# Minibinder substitutions against a bacterial peroxiredoxin

The target is a bacterial peroxiredoxin: MDPIRSGRTAHLPLRQAGRTAHHPAASGCSLLKERNIMNSSKNVSIMCFHDELCQVFNALMTALSLLRNGARVTVFFGSRGVLAVHKDHVGNLSCMPDMPEQGAAVMKRMDELDLPLLEDMFVALVAEGATLLACPLNIPLFGMSAADLVDGVKVADPATYYRDVVIPADMNLTF

The starting binder: MEEEFLKAAEKLKKEYKINKKKGRLTRKSMRKEIRKVYEQFKDALPDLSEAEILKIILDIILML

This is the structural model for those sequences.
């Protein structure tokens, strides 16, 4: 891990070399890649309203990329998007259900190219400090409860989300 | 323990690449192996959350 000092781009995560494991103090901190630090943080809101694999994948990759460029990122799952944050569904979203042979080929290529799974992207988003929200109005619509949510996803009232996140955001994206 | 954790993750990366080329592993089947490394080292890494430990392993294996 060759972190860059002052004047280095804050946009690239840097990995620290393994530190001594003999002392518990700070030992965990040396395992984290050094994060990019941009100028003043931009606030980005991402609304994910679909449960189709390619759309959800793109929403999460956008969130990760923005985090790694120093943005503060909130992802809000509403409408059918709440199914993308269901523990039992996140690994089994349909890909291109209107073109199932092409969807199967895309999923095969995603594996061949070692693209991350949605579960893995959620792990990274939580670890890197994204705020992940699910709409409490849509959750029961699909027979879910808050207990079904992927770890790290919180319920947030939509009126609060729009007031506190969407309106003041520097950028709003919808998937 | 940090050094031993990183060595375990690098070993898993090497095994994954080999077995993936042979058609013996997929990204999904790899999650079980990642979980095993997490379980082996979680108590030795008390300053890190579960997500943080798993993310370090994923970064090593997939360059996420």

Nothing here has been tested at the bench, so all structures and changes in binding are computed predictions.

## R31->Y, I60->E

Binder R31, in helix 2, lies against target L117 and E119 and forms a salt bridge with D120. Binder I60, in helix 3, has no stable target contact.

This mutant is predicted to impair binding relative to the starting design, which remains the running best. Y31 touches only E119, and binder R27 loses contacts with target M110 and D111. A neutral ring cannot replace the salt bridge, a likely cost, though E60 may contribute.

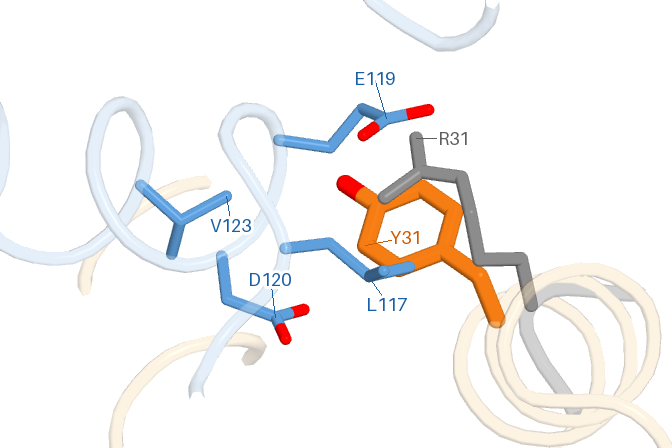
R31->Y beside target L117, E119 and D120, with the old side chain gray, the new one orange and target residues blue. Only one of the repeated predictions is pictured each time, with dashes for its possible hydrogen bonds; the description keeps to bonds found in a majority of the models.

## R27->H, L54->V

Binder R27, in helix 2, rests against target M110, D111, D114, L115 and L117. It pairs with D111's charge and makes hydrogen bonds to D111 and the L115 backbone. In helix 3, binder L54 touches target V123.

Together the substitutions are predicted to impair binding severely, and no reliable complex emerges. Histidine probably lacks the reach and charge for this acidic site, while valine may fall short of V123.

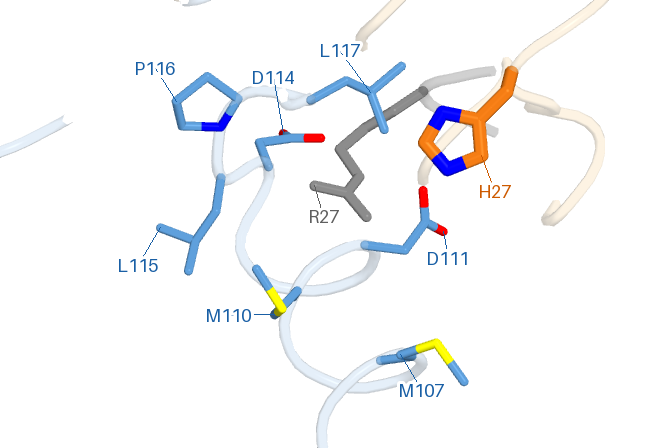
R27->H overlaid on the earlier pose, near target D111, D114 and L115.

## F5->W, L58->Y

Binder F5, in helix 1, has no lasting contact, while L58, in helix 3, sits against target D120 and V123.

The pair is predicted to impair binding. Y58 keeps both contacts and adds a hydrogen bond to D120, and W5 stays clear of the target. However, the binder shifts, and its K20 loses a salt bridge to target D114 as R27 gains one. The larger ring may disturb the fit.

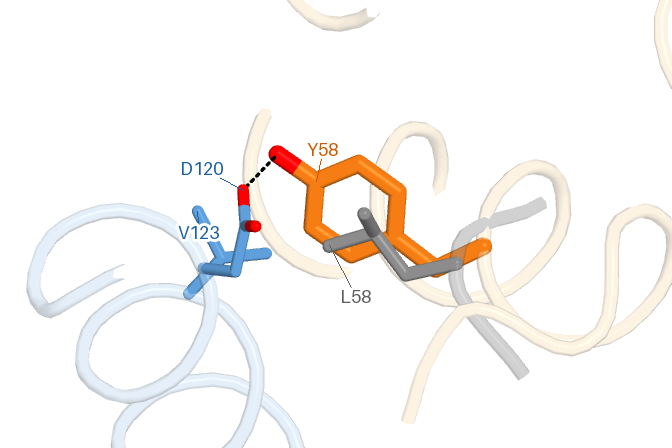
L58->Y with target D120 and V123.

## M1->G, K20->R, T26->N

Binder K20, in helix 1, hydrogen-bonds to the backbone of target D111 and forms a salt bridge with D114. In the binder's loops, M1 is free of the target and T26 grazes D111.

The prediction is that these changes impair binding. R20 bridges both aspartates, but binder R27 loses its backbone hydrogen bond to D111 and its packing against M110 and L115. The extra salt bridge apparently does not offset those losses.

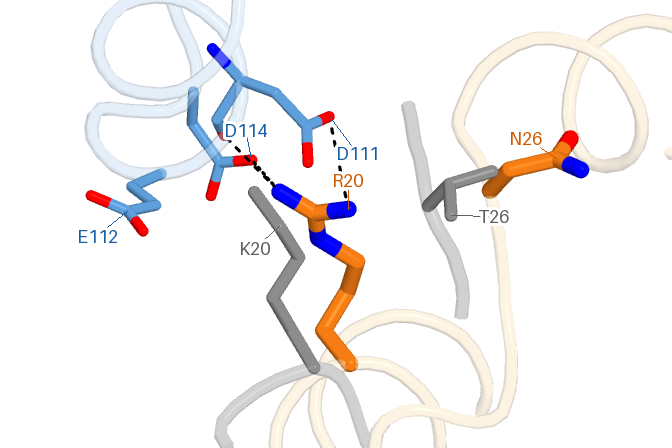
K20->R and T26->N near target D111, E112 and D114.

## E2->R, T26->I, K28->R

Binder E2, in helix 1, brushes target S27, and T26 brushes D111. Binder K28, in helix 2, lies on target L117 and hydrogen-bonds to the G91 backbone.

This combination is predicted to impair binding sharply. Without a dependable bound structure, the contacts cannot show which substitution is responsible.

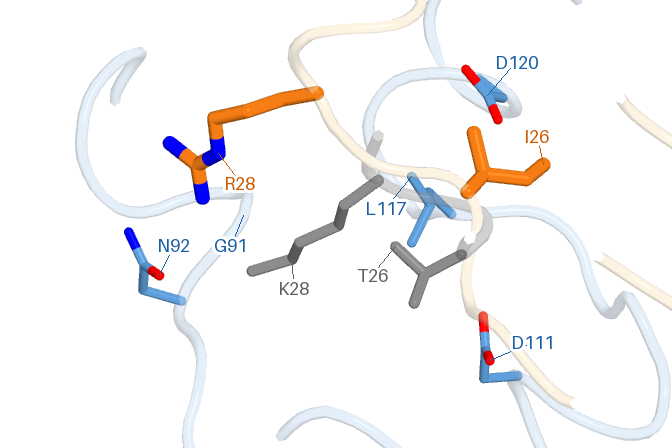
K28->R and T26->I overlaid on the earlier pose, near target G91, D111 and L117.

## E2->T, L6->M, K20->V

All three positions are in binder helix 1. E2 skims target S27, L6 has no regular partner, and K20 holds target D111 and D114.

The mutant is predicted to impair binding heavily and has no convincing pose. Valine can supply neither lysine's salt bridge nor its side-chain hydrogen bond, making it the likeliest cause.

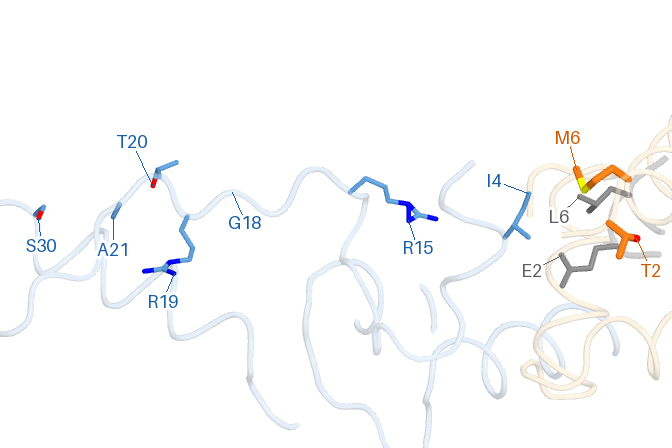
E2->T and L6->M with target residues including R15, R19 and S30.

## R27->Y, K28->E

Binder R27 grips the target around D111 and L115, while K28 reaches G91 and L117.

Changing both is predicted to impair binding greatly, leaving the binder's placement uncertain. Two positive charges disappear and a negative one arrives, which probably suits this acidic surface poorly.

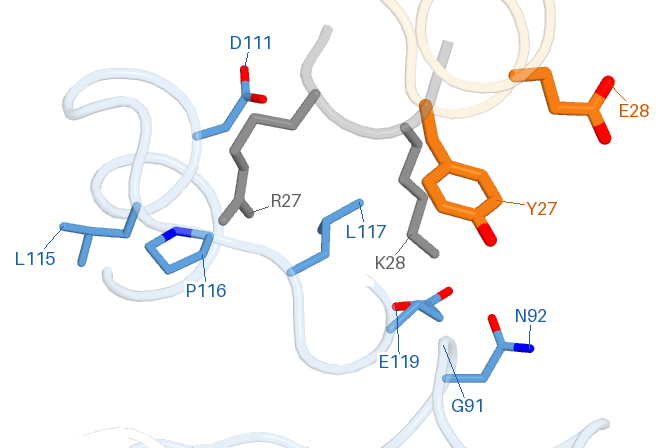
R27->Y and K28->E overlaid on the earlier pose, near target G91, D111, L117 and E119.

## E2->Q, K28->Q, L64->V

Binder E2 lightly touches target S27, and K28 contacts G91 and L117. The binder's terminal L64 nestles against target P116, D120 and A124, with a backbone hydrogen bond to R68.

These substitutions are predicted to impair binding. In a shifted pose, Q28 trades its old contacts for a hydrogen bond to target E119, and V64 keeps only the R68 bond. Valine seems too short for this hollow, although lost charge at 28 could also matter.

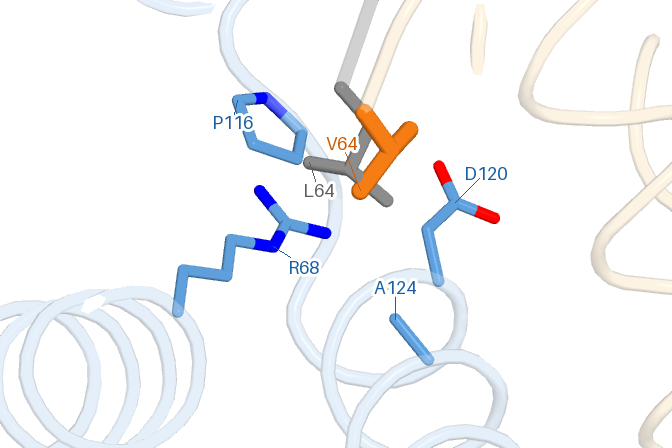
L64->V among target R68, P116, D120 and A124.

## E2->M, R31->Y

Binder E2 has only its glancing contact with target S27. R31 lies on L117 and E119 and pairs with D120.

Here the changes are predicted to impair binding. Y31 again touches just E119, and binder R27 loses its D111 salt bridge as the pose moves. A similar result with a different companion substitution points toward the loss of R31.

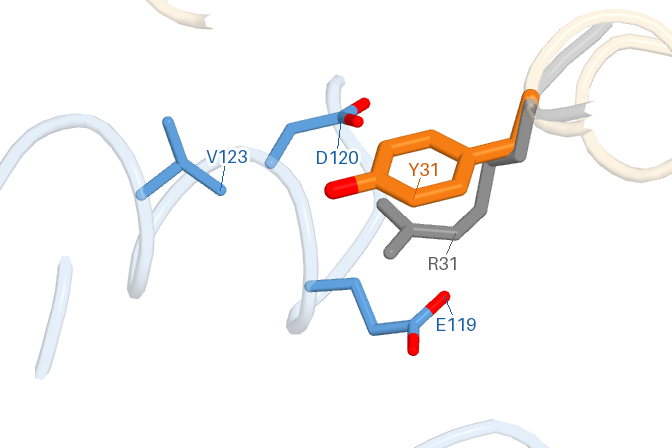
R31->Y near target E119, D120 and V123, with the old binder overlaid on the new pose.

## R31->E, E52->M

Binder R31 is the salt-bridge partner of target D120, and E52, in helix 3, touches A127.

The mutant is predicted to impair binding drastically, with no trustworthy pose. Glutamate would face the target's E119 and D120, so repulsion is plausible, though M52's share is unknown.

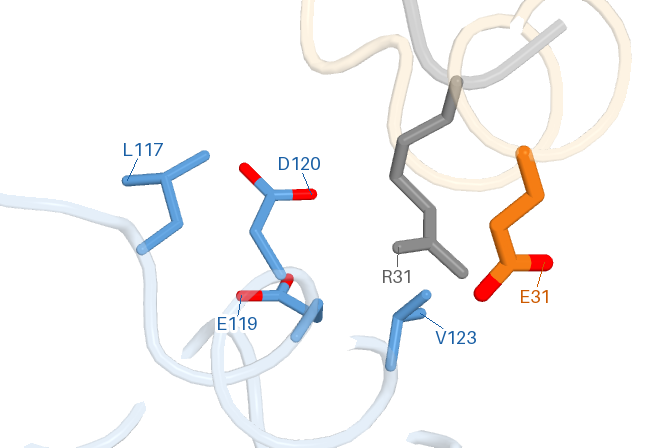
R31->E beside target L117, E119 and D120.

## N19->E, K28->R, A44->D

Binder N19 (helix 1) and A44 (helix 2) make no consistent contacts. K28 meets target L117 and the G91 backbone.

This set is predicted to improve binding and becomes the running best. R28 keeps lysine's contacts, packs against G91 and adds a salt bridge to target E119, while E19 and D44 stay off the interface. The pose shifts, moving binder R27's salt bridge from D111 to D120. R28's wider engagement is a plausible source of the gain, suggesting that its earlier failure involved R2 or I26.

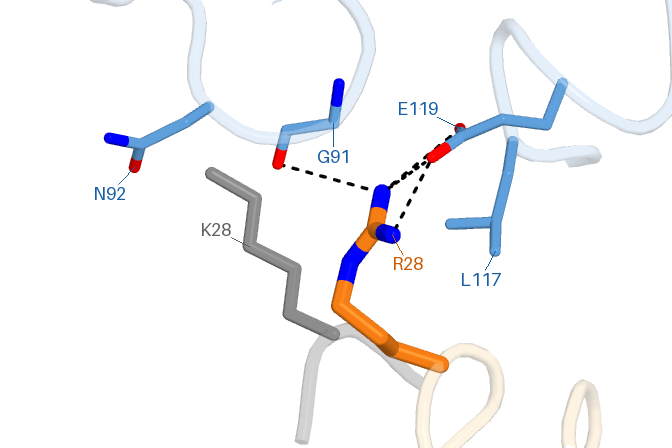
K28->R with target G91, L117 and E119.

## L45->F, A51->P, K55->L

Binder L45, in a loop, has no steady partner. In helix 3, A51 touches target V126 and A127. K55 lies along target A124, A127 and E128, pairing with E128 but sitting near the positive R68.

Predicted to improve binding further, this mutant takes over as the running best. P51 and L55 keep the old packing, F45 makes no stable contact, and a shift returns binder R27's salt bridge to D111. Leucine gives up the E128 pairing but may suit the alanine-lined patch better, and proline is often comfortable near a helix's start. None is tested alone.

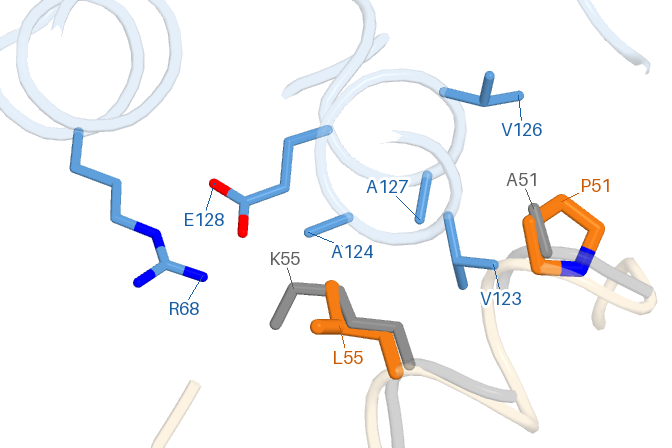
K55->L and A51->P near target R68, A124, V126, A127 and E128.

## M1->F, L64->F

Binder M1 remains free of the target. Binder L64 contacts target P116, D120 and A124 and bonds to R68.

The two phenylalanines are predicted to impair binding relative to the running best. F64 reaches further, to M121 and the target's own L64, but the pose shifts and the R68 hydrogen bond disappears. The ring may be too bulky to preserve that bond.

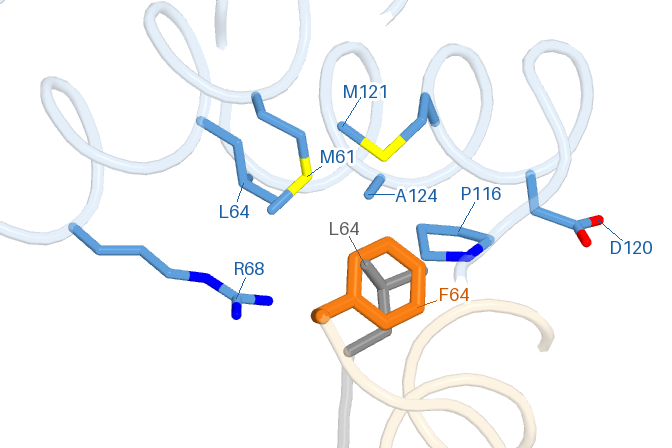
Binder L64->F among target L64, R68, P116, M121 and A124.

## E2->S, R28->E, L54->W

Binder E2 now has no stable contact. R28 touches target G91 and L117 and pairs with E119, while L54 rests on V123.

The trio is predicted to impair binding profoundly, and no credible pose results. E28 would probably repel E119, and tryptophan may crowd V123.

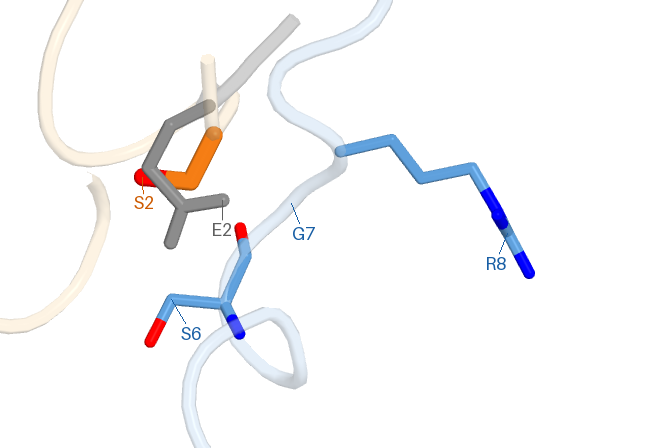
E2->S overlaid on the earlier pose, near target S6, G7 and R8.

## R27->L, F45->M

Binder R27 holds its salt bridge to target D111 and its hydrogen bond to the L115 backbone. F45 has no persistent contact.

This pair is predicted to impair binding severely, and the complex cannot be placed reliably. Leucine can form neither of these side-chain interactions, which probably explains the loss.

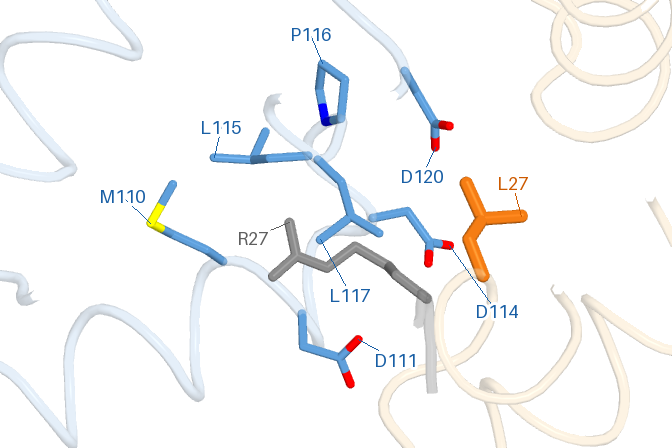
R27->L overlaid on the earlier pose, near target D111, D114 and L115.

## E4->I, R27->K, E52->Q

Binder E4, in helix 1, has no regular contact. R27 spans target M110, D111, D114, L115 and L117, and E52 touches A127.

Collectively, these are predicted to impair binding by a wide margin. K27 pairs with target D114 but loses M110, D111 and L115, whereas Q52 still touches A127. The pose shifts, and binder L64 lets go of R68 and A124. Charge alone appears insufficient at 27, where arginine's broad hydrogen-bonding tip probably matters.

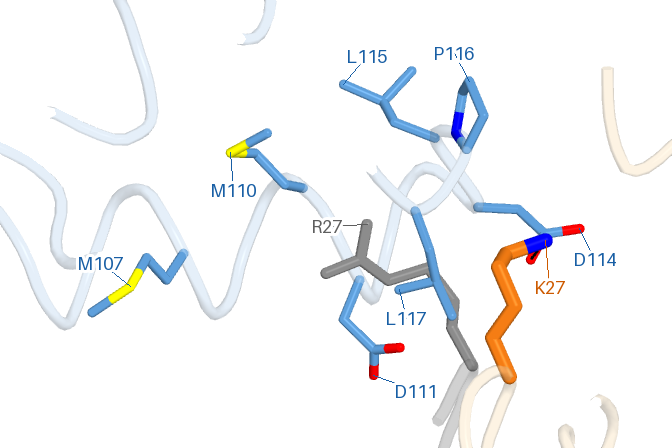
R27->K near target D111, D114, L115 and L117.

## T26->N, D59->R

Binder T26 grazes target D111, and D59, in helix 3, has no established contact.

The mutant is predicted to improve binding, making it the running best. N26 still only grazes D111, while R59 forms a salt bridge with target E128 despite lying near R68. As the pose adjusts, binder R31 also packs against D120. Restoring a partner for E128 is the likeliest benefit.

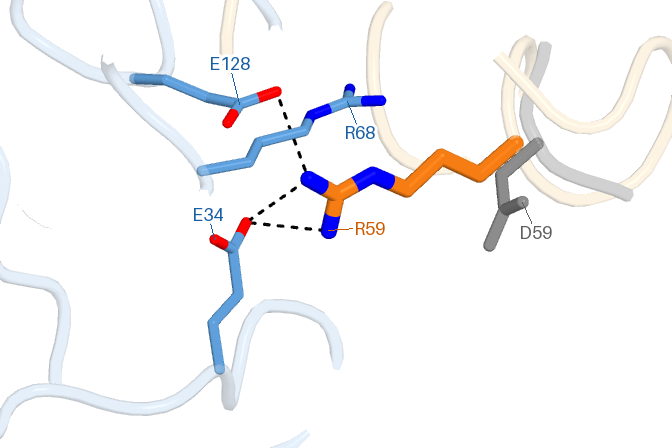
D59->R with target E34, R68 and E128.

## Final design

The overall best carries N19->E, T26->N, K28->R, A44->D, L45->F, A51->P, K55->L and D59->R. It is predicted to bind far better than the starting design, with a confidently modelled interface.

Its sequence: MEEEFLKAAEKLKKEYKIEKKKGRLNRRSMRKEIRKVYEQFKDDFPDLSEPEILLIILRIILML

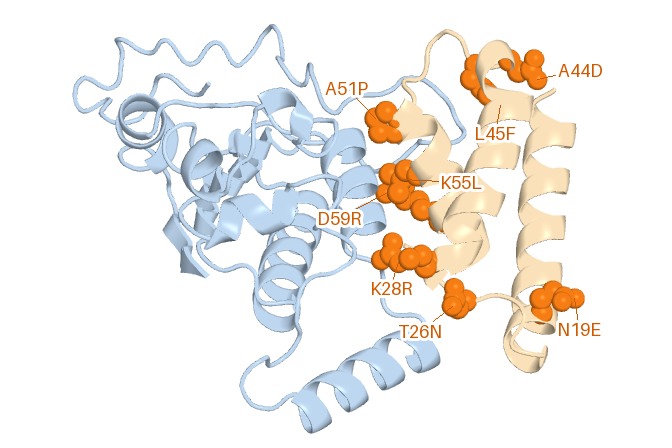
The final complex, with the target pale blue, the binder pale orange and side chains that differ from the start as orange spheres.

## What the target wants

The predictions favor long, positive side chains facing the target's acidic patch: binder K20 at D111 and D114, R27 at D111 and the L115 backbone, R28 at E119, and R31 at D120. Arginine looks especially important at 27, where every mutant replacing it fares far worse.

Along target V123 to A127, they favor moderately sized nonpolar residues, binder P51, L54, L55 and L58, with R59 alongside to pair with E128. Leucine seems the best fit tried at binder position 64. The final model also places binder F5, L6, F45 and I56 against target L31, though the value of those contacts is untested.

The predictions argue against acidic residues at binder positions 28 and 31, removing the charge at 20, and large aromatics at 31, 54, 58 or 64. Because every mutant combines substitutions, these preferences remain inferences.